Glycerol uptake operon antiterminator regulatory protein, from Bacillales, is the target here, and the chain shown may be just one of its domains. Its sequence is: MNPFKTEILPAIRDLKDLDKVVETDYEHIVLLNTHIGQLKSLMKMLKSHDKKVLLHADLVQGLKTDEYAAQFLCRDIKPFGIVSTRKSILHTAKKAGLLTVQRMFLLDSLALESSFQMYESIQPDCIEVLPGIMPHIISEIKEKTGSTIIAGGLIRTELEARASLNAGASAVTTSNKSLWL

The binder is a small helical protein of 66 residues, and it starts as: DREDVKEDQQLIQQMIQFTPGDRESLREFYREVKKILKRYENSGNKSFVRFLKQLLRFLEKQIREQ

Co-folded model of the target and the binder:
Amino acid sequence: MNPFKTEILPAIRDLKDLDKVVETDYEHIVLLNTHIGQLKSLMKMLKSHDKKVLLHADLVQGLKTDEYAAQFLCRDIKPFGIVSTRKSILHTAKKAGLLTVQRMFLLDSLALESSFQMYESIQPDCIEVLPGIMPHIISEIKEKTGSTIIAGGLIRTELEARASLNAGASAVTTSNKSLWL
Amino acid sequence: DREDVKEDQQLIQQMIQFTPGDRESLREFYREVKKILKRYENSGNKSFVRFLKQLLRFLEKQIREQ
């Protein structure tokens, strides 16, 4: 089941684009490149515009990616969801009742196998598959897990997004504003 | 060694996520992937080599289509 109700999830790489995304009807957005000192104010602003934030925990500047960072994010920042490759982050976020998105990179067979082992251990709510431009791996992961799949990375055109959705992704993350709407 | 592979794979991950779509940025990503492929093409890690070659073909297409 797609918890986001849309095929496109805006991914905010540059915070200057927040002005544009808050004017859209998108309910869920992904924050990629953030700084620890700005997180609380960003959450407050986005919540005031009825946005539900998926925070990319691995990319918060100034924050280690350990269990204590996870507790800070879950306890103090309280995003709608957490996106990570890290077991400790995902485990803590799941215990806190946040939506959990495990990132899986298609790099080699060992990396993919390690990702499946973590998936079985954590039972995250969603999987983000990267790069999203490889439909065959989206289909493989969908078949193996039955999970909600988000395709991300290097998706820049409507045709690329459609190919990922046709392969079994429920949504596509993109920072390309021409795809927002 | 394992740490070198991990560093190269982390660089690939960052570039997949953050490379802008302009021609110059895609060319730089392409050059980095080629450099990494040279390090591993005789390493025995066939799945990583296949991934890198697929990524290069995708980048070539995107560069050409701009």
């Amino acid at each position: 089941m797609n918890p986001f109700k849309t095929e496109i999830l805006p991914a905010i790489r540059d915070l200057k684009d927040l002005d544009k995304v808050v004017e859209t009807d998108y309910e869920h957005i992904v924050l990629l490149n953030t700084h620890i000192g700005q997180l609380k104010s960003l959450m407050k602003m986005l919540k005031s515009h009825d946005k539900k934030v998926l925070l990319h925990a691995d990319l918060v500047q100034g924050l280690k990616t350990d269990e204590y960072a996870a507790q800070f994010l879950c306890r103090d920042i309280k995003p709608f969801g957490i996106v990570s490759t890290r077991k400790s982050i995902l485990h803590t976020a799941k215990k806190a009742g946040l939506l959990t998105v495990q990132r899986m990179f298609l790099l080699d067979s060992l990396a993919l196998e390690s990702s499946f082992q973590m998936y079985e251990s954590i039972q995250p709510d969603c999987i983000e598959v990267l790069p999203g431009i490889m439909p065959h791996i989206i289909s493989e992961i969908k078949e193996k897990t039955g999970s909600t799949i988000i395709a991300g990375g290097l998706i820049r055109t409507e045709l690329e997004a459609r190919a990922s959705l046709n392969a079994g992704a429920s949504a596509v993350t993109t920072s390309n504003k021409s795809l927002w709407l | 060694d394992r740490e070198d592979v991990k560093e190269d794979q982390q660089l690939i991950q960052q570039m997949i996520q953050f490379t802008p779509g302009d021609r110059e940025s895609l060319r730089e990503f392409y050059r980095e992937v080629k450099k990494i492929l040279k390090r591993y093409e005789n390493s025995g890690n066939k799945s990583f080599v296949r991934f890198l070659k697929q990524l290069l073909r995708f980048l070539e297409k995107q560069i050409r289509e701009q």

The site poses a mixed chemical problem. Its middle is greasy, with the target's Leu107, Leu130, Pro131, Ile133, Met134 and Leu154 close together and Phe105 beside them. Around that patch sit charged and polar residues: Arg13, Arg103 and Arg156 are positive, Asp108 and Glu160 are negative, and His56 and His136 can hydrogen-bond. A binder has to cover the grease without stranding the polar groups or setting like charges against each other. The starting design lays three helices over the site, with Phe51 and Phe58 of helix 3 and Ile16 of helix 1 on the greasy part. Structures and outcomes alike are a prediction model's opinion of the interface, and none was measured at the bench.

Q: Take the starting design as the current lead. Gln13, on helix 1, packs on the target's Phe105 and Leu107. Phe18, at the end of that helix, packs on the target's Arg13 and Leu59 and gives Arg13 a backbone hydrogen bond. Asn45, in a loop, only grazes the target's Asp108. Would the Gln13Lys/Phe18Ala/Asn45Glu variant bind the target less well than the current lead?

A: Yes, much less well, by prediction. The model no longer places the binder confidently, so there are no new contacts to read. Glu45 would bring a negative charge near the target's Asp108, which may contribute, but three mutations arrive together and none can be singled out. The current lead stays as it was.

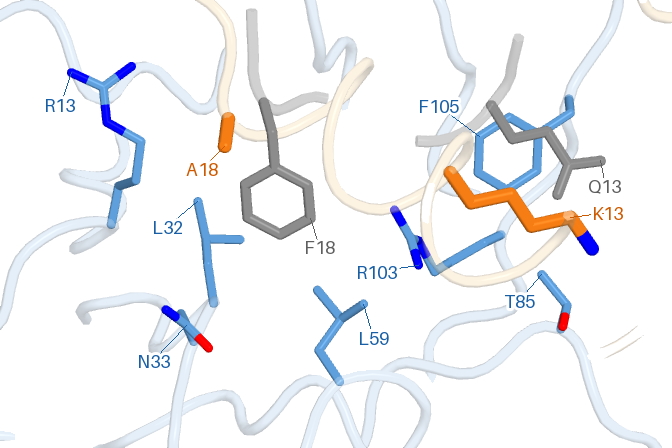
Gln13Lys and Phe18Ala, old side chains in gray and new ones in orange, near the target's Arg13, Leu59, Arg103 and Phe105 in blue. The close-ups each come from a single predicted structure, whose polar contacts are dashed; only those that persist from model to model count as bonds in the text.

Q: Gln17, on helix 1, hydrogen-bonds to the target's Arg103. Does Gln17Arg make this binder a better binder?

A: No, a far worse one is predicted. The confident pose disappears again, this time with a single mutation to account for it. The likely reason is charge: an arginine here faces the target's own Arg103, and two positive groups repel. The current lead is unchanged.

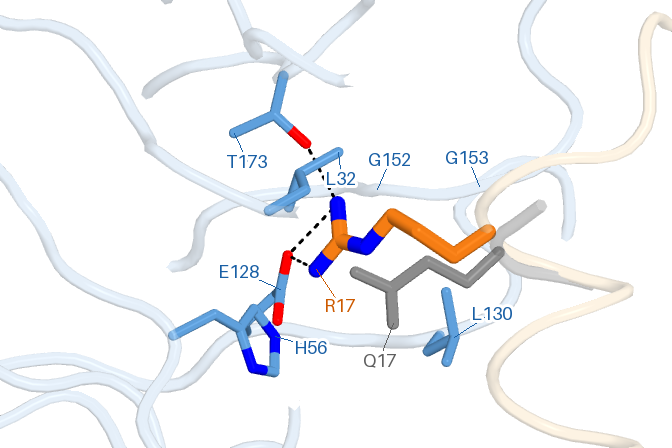
Gln17Arg, with the target's Leu32, His56 and Leu130 among the residues drawn.

Q: Gly21, in the loop after helix 1, brushes the target's Arg156. Glu41, in another loop, has no steady contact with the target. Should I expect Gly21Gln/Glu41Ile to leave binding to the target intact, or change it?

A: Change it, for the better, the model predicts. Gln21 now packs on the target's Arg156, while Ile41 still touches nothing steadily. Elsewhere, the binder's Thr19 gains a backbone hydrogen bond to the target's Arg13, and Phe48 packs on Leu107. A side chain where glycine had none probably helps, though the pair was never separated. Both mutations join the current lead.

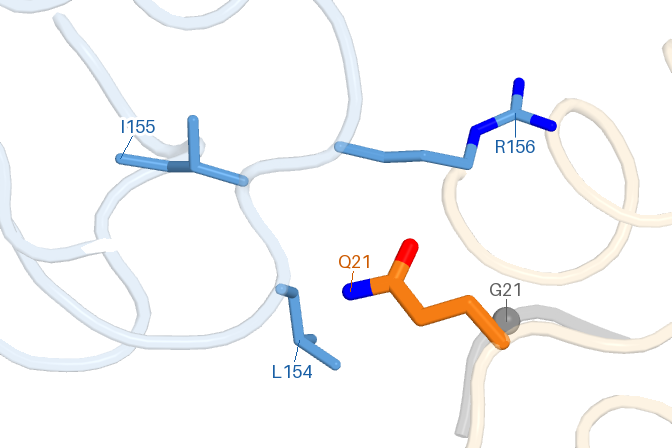
Gly21Gln beside the target's Leu154, Ile155 and Arg156.

Q: Phe18 packs on the target's Arg13, Asn33 and Leu59, with its backbone hydrogen bond to Arg13 in place. Pro20 just reaches Arg13. Phe51, on helix 3, sits on the target's Leu106, Leu107, Pro131 and Met134. What's the binding outcome of Phe18Leu/Pro20Lys/Phe51Trp?

A: A large predicted reduction. No dependable pose comes back, so the contacts cannot say which mutation is to blame. Lys20 would add positive charge near the target's Arg13, which may be part of it. The current lead holds.

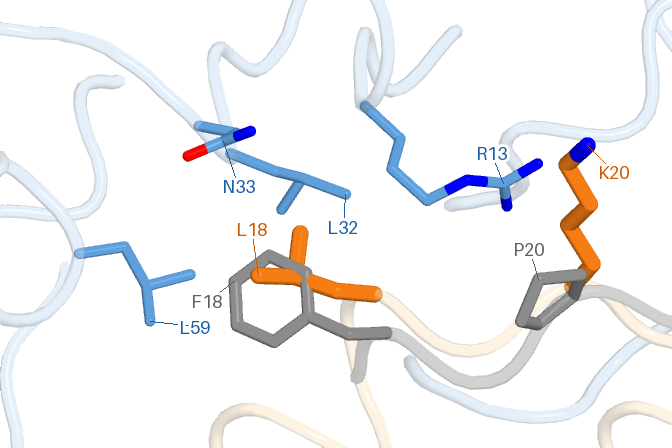
Phe18Leu and Pro20Lys near the target's Arg13, Leu32, Asn33 and Leu59.

Q: Gln54, on helix 3, lightly touches the target's Met134 and His136. Is the Gln54Met variant predicted to strengthen or weaken binding to the target?

A: Neither; predicted binding stays about the same. Met54 packs on the target's Met134, but the touch on His136 goes. Small shifts elsewhere go both ways: the binder's Ile16 reaches Leu130, while Gln21 lets go of Arg156. Grease suits the methionine but offers the histidine little, which may be why nothing is gained overall. The current lead is kept.

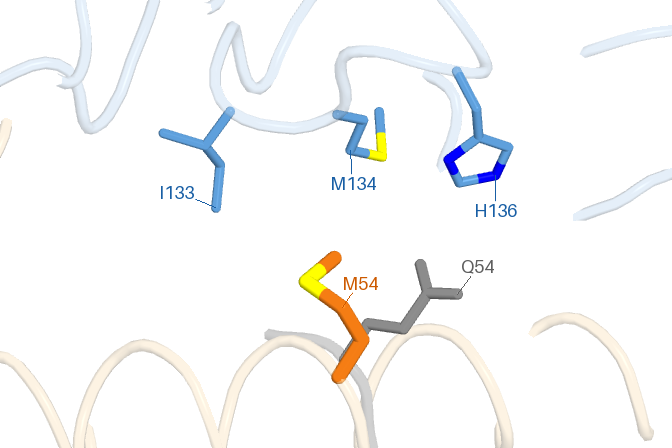
Gln54Met near the target's Ile133, Met134 and His136.

Q: Gln17 now packs on the target's Arg103 and Phe105 and hydrogen-bonds to Arg103. Pro20 still only grazes Arg13. Ser47, on helix 3, packs on the target's Asp108 and Ser109 and hydrogen-bonds to Ser109, including its backbone. Would the Gln17Arg/Pro20Phe/Ser47Leu variant bind the target less well than the current lead?

A: Yes, far less well, according to the model, which again finds no pose it trusts. Gln17Arg did similar damage alone in an earlier design, so charge against the target's Arg103 is a fair suspect. What the other two contribute stays unknown. The current lead does not change.

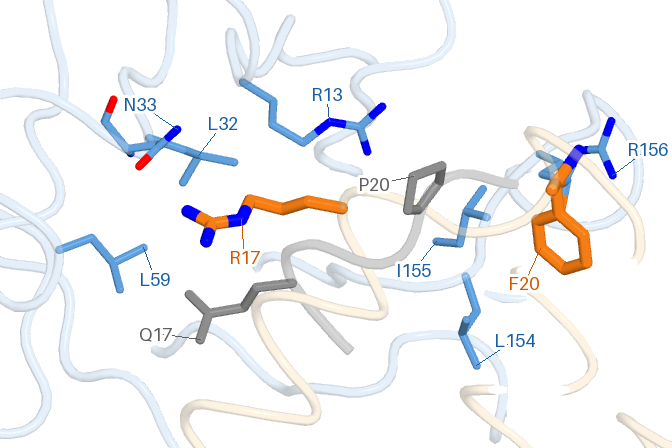
Gln17Arg and Pro20Phe, with the target's Arg13, Leu59, Leu154 and Arg156 among the residues drawn.

Q: Return to Gln54 and its light touch on the target's Met134 and His136. Does Gln54Glu make this binder a better binder?

A: Yes, it does, by prediction. Glu54 packs on both the target's Met134 and His136 and hydrogen-bonds to His136. A negative side chain probably suits a histidine, which can carry positive charge, and here one mutation earns the credit. Glu54 enters the current lead.

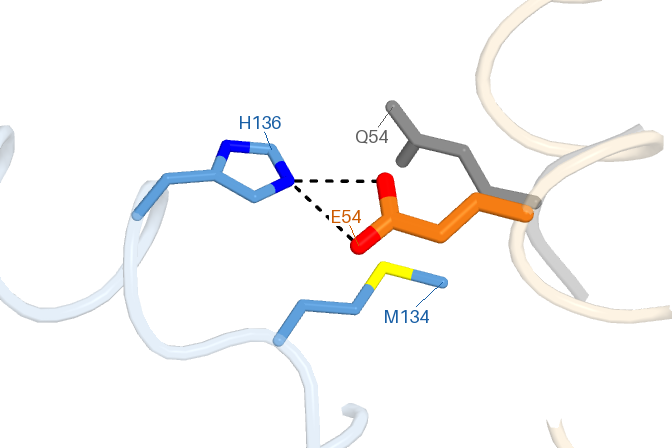
Gln54Glu beside the target's Met134 and His136.

Q: Glu3, near the start of helix 1, has no steady contact. Phe18 packs on the target's Arg13 and Leu59, and Thr19, in the loop, gives Arg13 a backbone hydrogen bond. Should I expect Glu3Gln/Phe18Ala/Thr19Asp to leave binding to the target intact, or change it?

A: Change it, for the better, as modelled. Ala18 merely skims the target's Arg13, but the Asp19 side chain hydrogen-bonds to Ser175 and to the backbone of Leu154. The binder's Ile16 also packs on Phe105, and Pro20 on Leu154. The new polar contacts of Asp19 may outweigh the lost phenylalanine, though the three mutations are not separated. All three are carried forward.

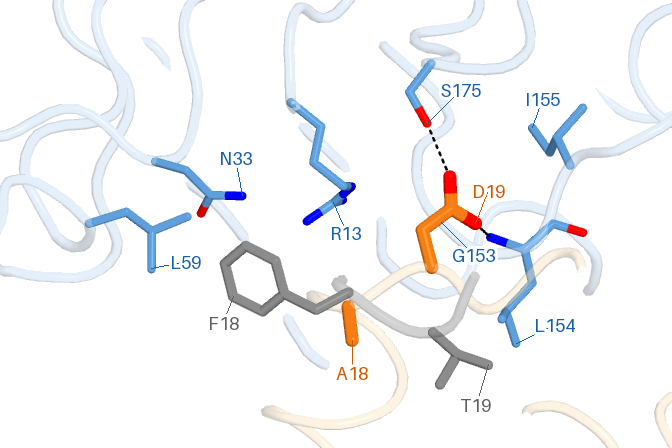
Phe18Ala and Thr19Asp, with the target's Arg13, Leu59, Leu154 and Ser175 among the residues drawn.

Q: Ile12, on helix 1, packs on the target's Leu107, as does Phe48 on helix 3. Gln17 packs on Leu59, hydrogen-bonds to His56 and Arg103, and gives Arg13 a backbone hydrogen bond. What's the binding outcome of Ile12Ser/Gln17His/Phe48Tyr?

A: A large reduction, the model predicts. The binder shifts on the target. Ser12 now touches Phe105 and hydrogen-bonds to Arg103, His17 keeps only the backbone bond to Arg13, and Tyr48 still packs on Leu107. The binder's Asp4 also ends up near the target's Asp108, like charge to like. Trading greasy Ile12 for a small polar serine is a plausible cause, but not an isolated one. The current lead stands.

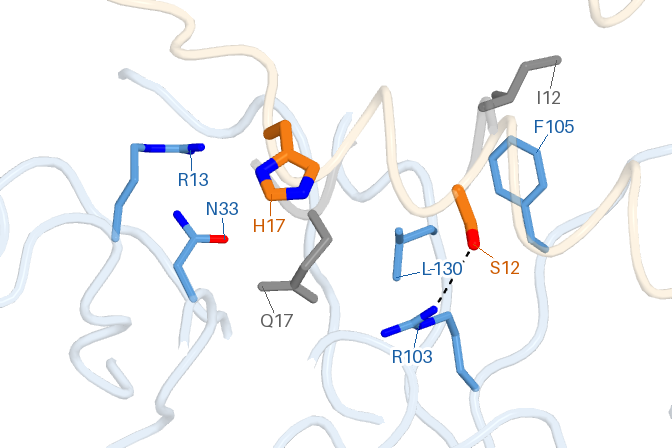
Ile12Ser and Gln17His, the old binder laid onto the new pose, near the target's Arg13, Arg103, Phe105 and Leu130.

Q: Ile16, in the middle of the helix 1 face, packs on the target's Phe105, Leu130 and Pro131. Is the Ile16Leu variant predicted to strengthen or weaken binding to the target?

A: Predicted to weaken it, plainly though not drastically. Leu16 keeps the target's Phe105 and Pro131 and picks up Leu154, but leaves Leu130. Nearby, Asp19 loses its hydrogen bond to the backbone of Leu154. Both side chains are equally greasy, so shape is the likelier culprit. The current lead keeps Ile16.

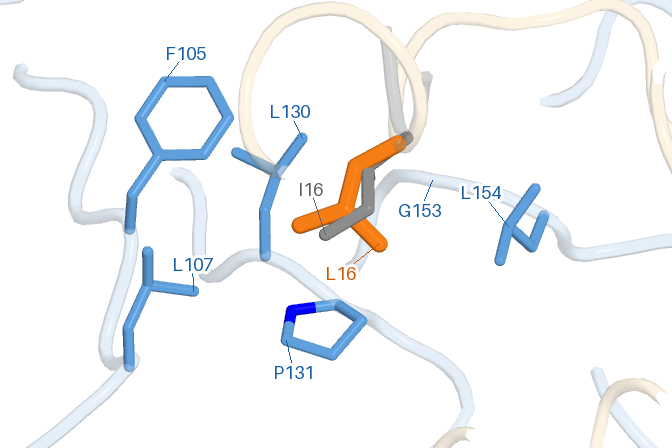
Ile16Leu among the target's Phe105, Leu107, Leu130, Pro131 and Leu154.

Q: Gln17 still has its packing on the target's Leu59, its hydrogen bonds to His56 and Arg103, and its backbone bond to Arg13. Would the Gln17Ser variant bind the target less well than the current lead?

A: No, about as well, by prediction. Ser17 keeps Leu59 and the hydrogen bond to Arg103 but gives up His56. The binder's Ala18 takes over the backbone bond to Arg13. A small, uncharged polar group seems to be enough beside Arg103. The current lead retains Gln17.

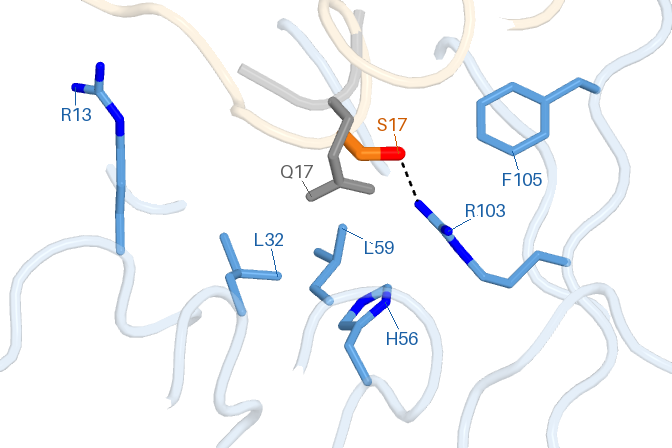
Gln17Ser, with the target's Arg13, His56, Leu59 and Arg103 among the residues drawn.

Q: Gln13 packs on the target's Phe105, Ala18 skims Arg13, and Phe29, on helix 2, packs on Leu154. Does Gln13Tyr/Ala18Thr/Phe29Arg make this binder a better binder?

A: No, a far worse one, the model expects. Tyr13 still packs on the target's Phe105 and Thr18 now packs on Arg13, but Arg29 hardly meets Leu154. The binder's Gln9 also loses its hydrogen bond to Asp108. Putting a charged side chain against greasy Leu154 is a likely fault, though the mutations were tried only together. The current lead remains.

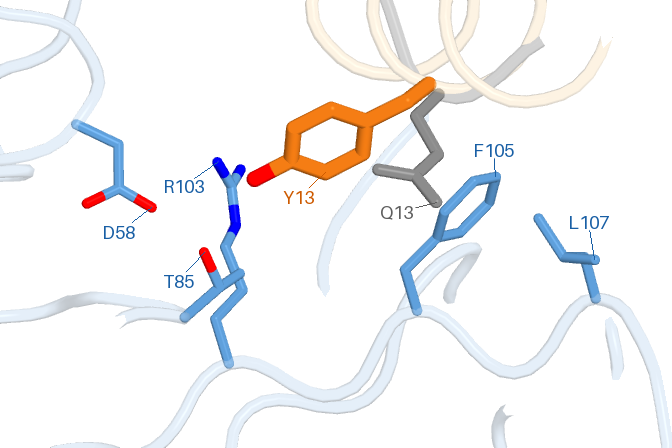
Gln13Tyr near the target's Arg103, Phe105 and Leu107.

Q: On helix 3, Phe48 packs on the target's Leu107, Glu54 packs on Met134 and His136 and hydrogen-bonds to His136, and Gln62 packs on Arg156 and hydrogen-bonds to Glu160. Should I expect Phe48Ile/Glu54Leu/Gln62Thr to leave binding to the target intact, or change it?

A: Change it, for the worse, and by a lot in the prediction. Ile48 keeps the target's Leu107, but Leu54 barely meets Met134 and His136, and Thr62 keeps Arg156 without Glu160. A new salt bridge from the binder's Arg2 to Asp108 does not rescue the design. Leucine cannot hydrogen-bond to the histidine, which may matter, but the shares are unknown. The current lead is untouched.

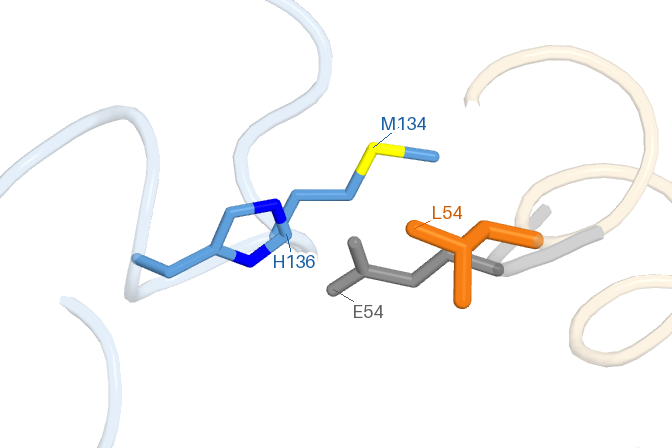
Glu54Leu beside the target's Met134 and His136.

Q: Gln66, the binder's final residue, only brushes the target's Arg156. What's the binding outcome of Gln66Ala?

A: No meaningful shift is predicted. Ala66 brushes Arg156 just as lightly. The side chain was doing little, so there was probably little to lose. The current lead keeps its glutamine.

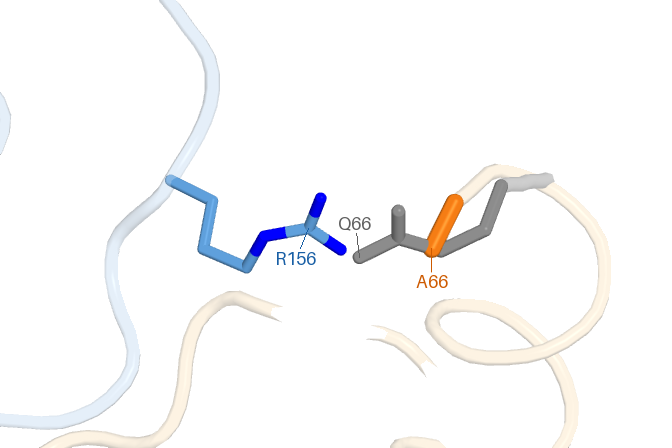
Gln66Ala near the target's Arg156.

Q: Gln9, on helix 1, packs on the target's Leu107 and hydrogen-bonds to Asp108. Gln13 packs on Phe105, and Phe58, on helix 3, on Ile133, Leu154 and Glu160. Is the Gln9Lys/Gln13Lys/Phe58Ile variant predicted to strengthen or weaken binding to the target?

A: Predicted to strengthen it. Lys9 keeps the target's Leu107 and forms a salt bridge with Asp108. Lys13 packs on both Phe105 and Leu107, and Ile58 on Ile133 and Met134. The binder's Asn45 also gains a hydrogen bond to Asp108. Opposite charges at Lys9 and Asp108 offer the simplest explanation, but the credit is shared. All three mutations join the current lead.

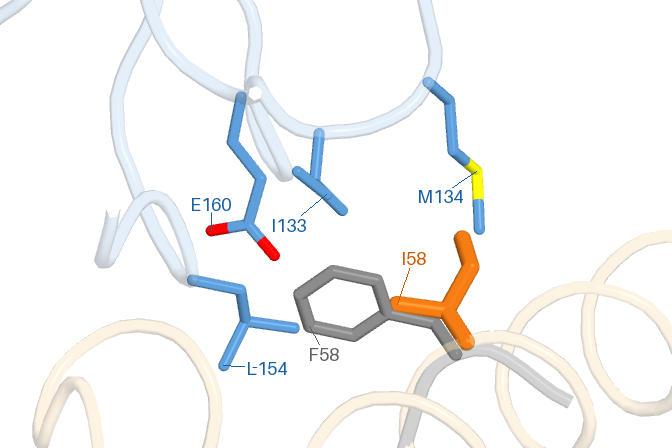
Phe58Ile near the target's Ile133, Met134, Leu154 and Glu160.

Q: The Asp19 side chain hydrogen-bonds to the backbone of the target's Leu154. Phe48 packs on Leu107 and Asp108, and Phe51 on Leu107, Pro131 and Met134. Would the Asp19Asn/Phe48Leu/Phe51Tyr variant bind the target less well than the current lead?

A: Yes, far less well, in the model's view. Asn19 keeps its hydrogen bond and Tyr51 keeps its packing, even adding the target's Leu106, but Leu48 barely touches Leu107 and Asp108. Losing that aromatic contact may hurt, yet the contacts only partly explain so large a drop. The current lead stays.

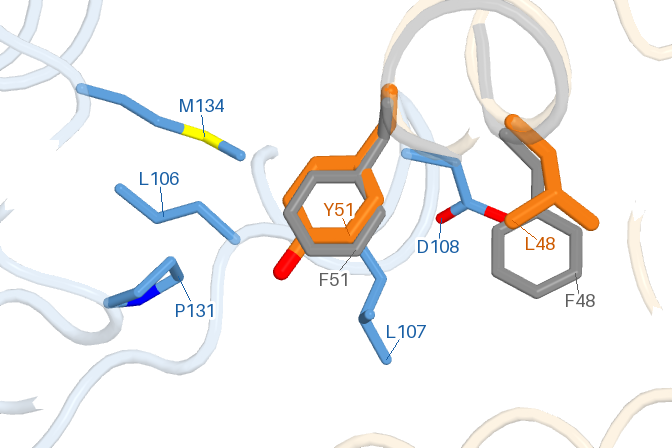
Phe48Leu and Phe51Tyr among the target's Leu106, Leu107, Asp108, Pro131 and Met134.

The overall best is therefore the lead that took in Gln9Lys/Gln13Lys/Phe58Ile, predicted to bind far better than the starting design: DRQDVKEDKQLIKQMIQADPQDRESLREFYREVKKILKRYINSGNKSFVRFLKELLRILEKQIREQ

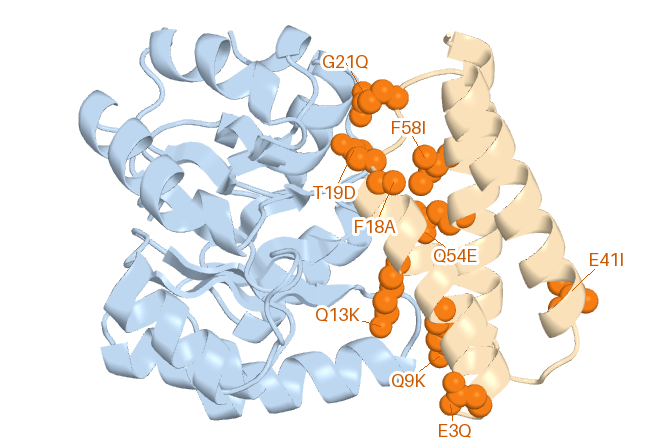
The whole final complex, target in pale blue and binder in pale orange, with the side chains that differ from the start as orange spheres.

What does this target want from a binder? The predictions favor a greasy core with carefully matched charges around it. On helix 1, Ile12 and Ile16 cover the target's Leu107, Phe105, Leu130 and Pro131; leucine at 16 is predicted to be worse on its own, and serine at 12 appears only in a losing group. On helix 3, Phe48 and Phe51 serve the same patch, and every replacement tried at either came in a group that lost. Phe29 belongs against Leu154, where arginine fared badly in company. Isoleucine at 58 is compatible with the best design, though its own share is unknown.

At the rim, Glu54 facing the target's His136 is the clearest single gain. Lys9 suits Asp108, and Asp19 and Gln21 seem to suit the area around Leu154, Asn176 and Arg156, all with credit shared among mutations. Position 17 needs a neutral polar side chain such as glutamine or serine; arginine there, near Arg103, is the clearest thing to avoid. Ser47 and Gln62 supply hydrogen bonds worth keeping, though their replacements were never tested alone. Lys13 and Ala18 each appear in both a losing and a winning group, so their effect depends on the company or is masked by it. Position 66 hardly matters.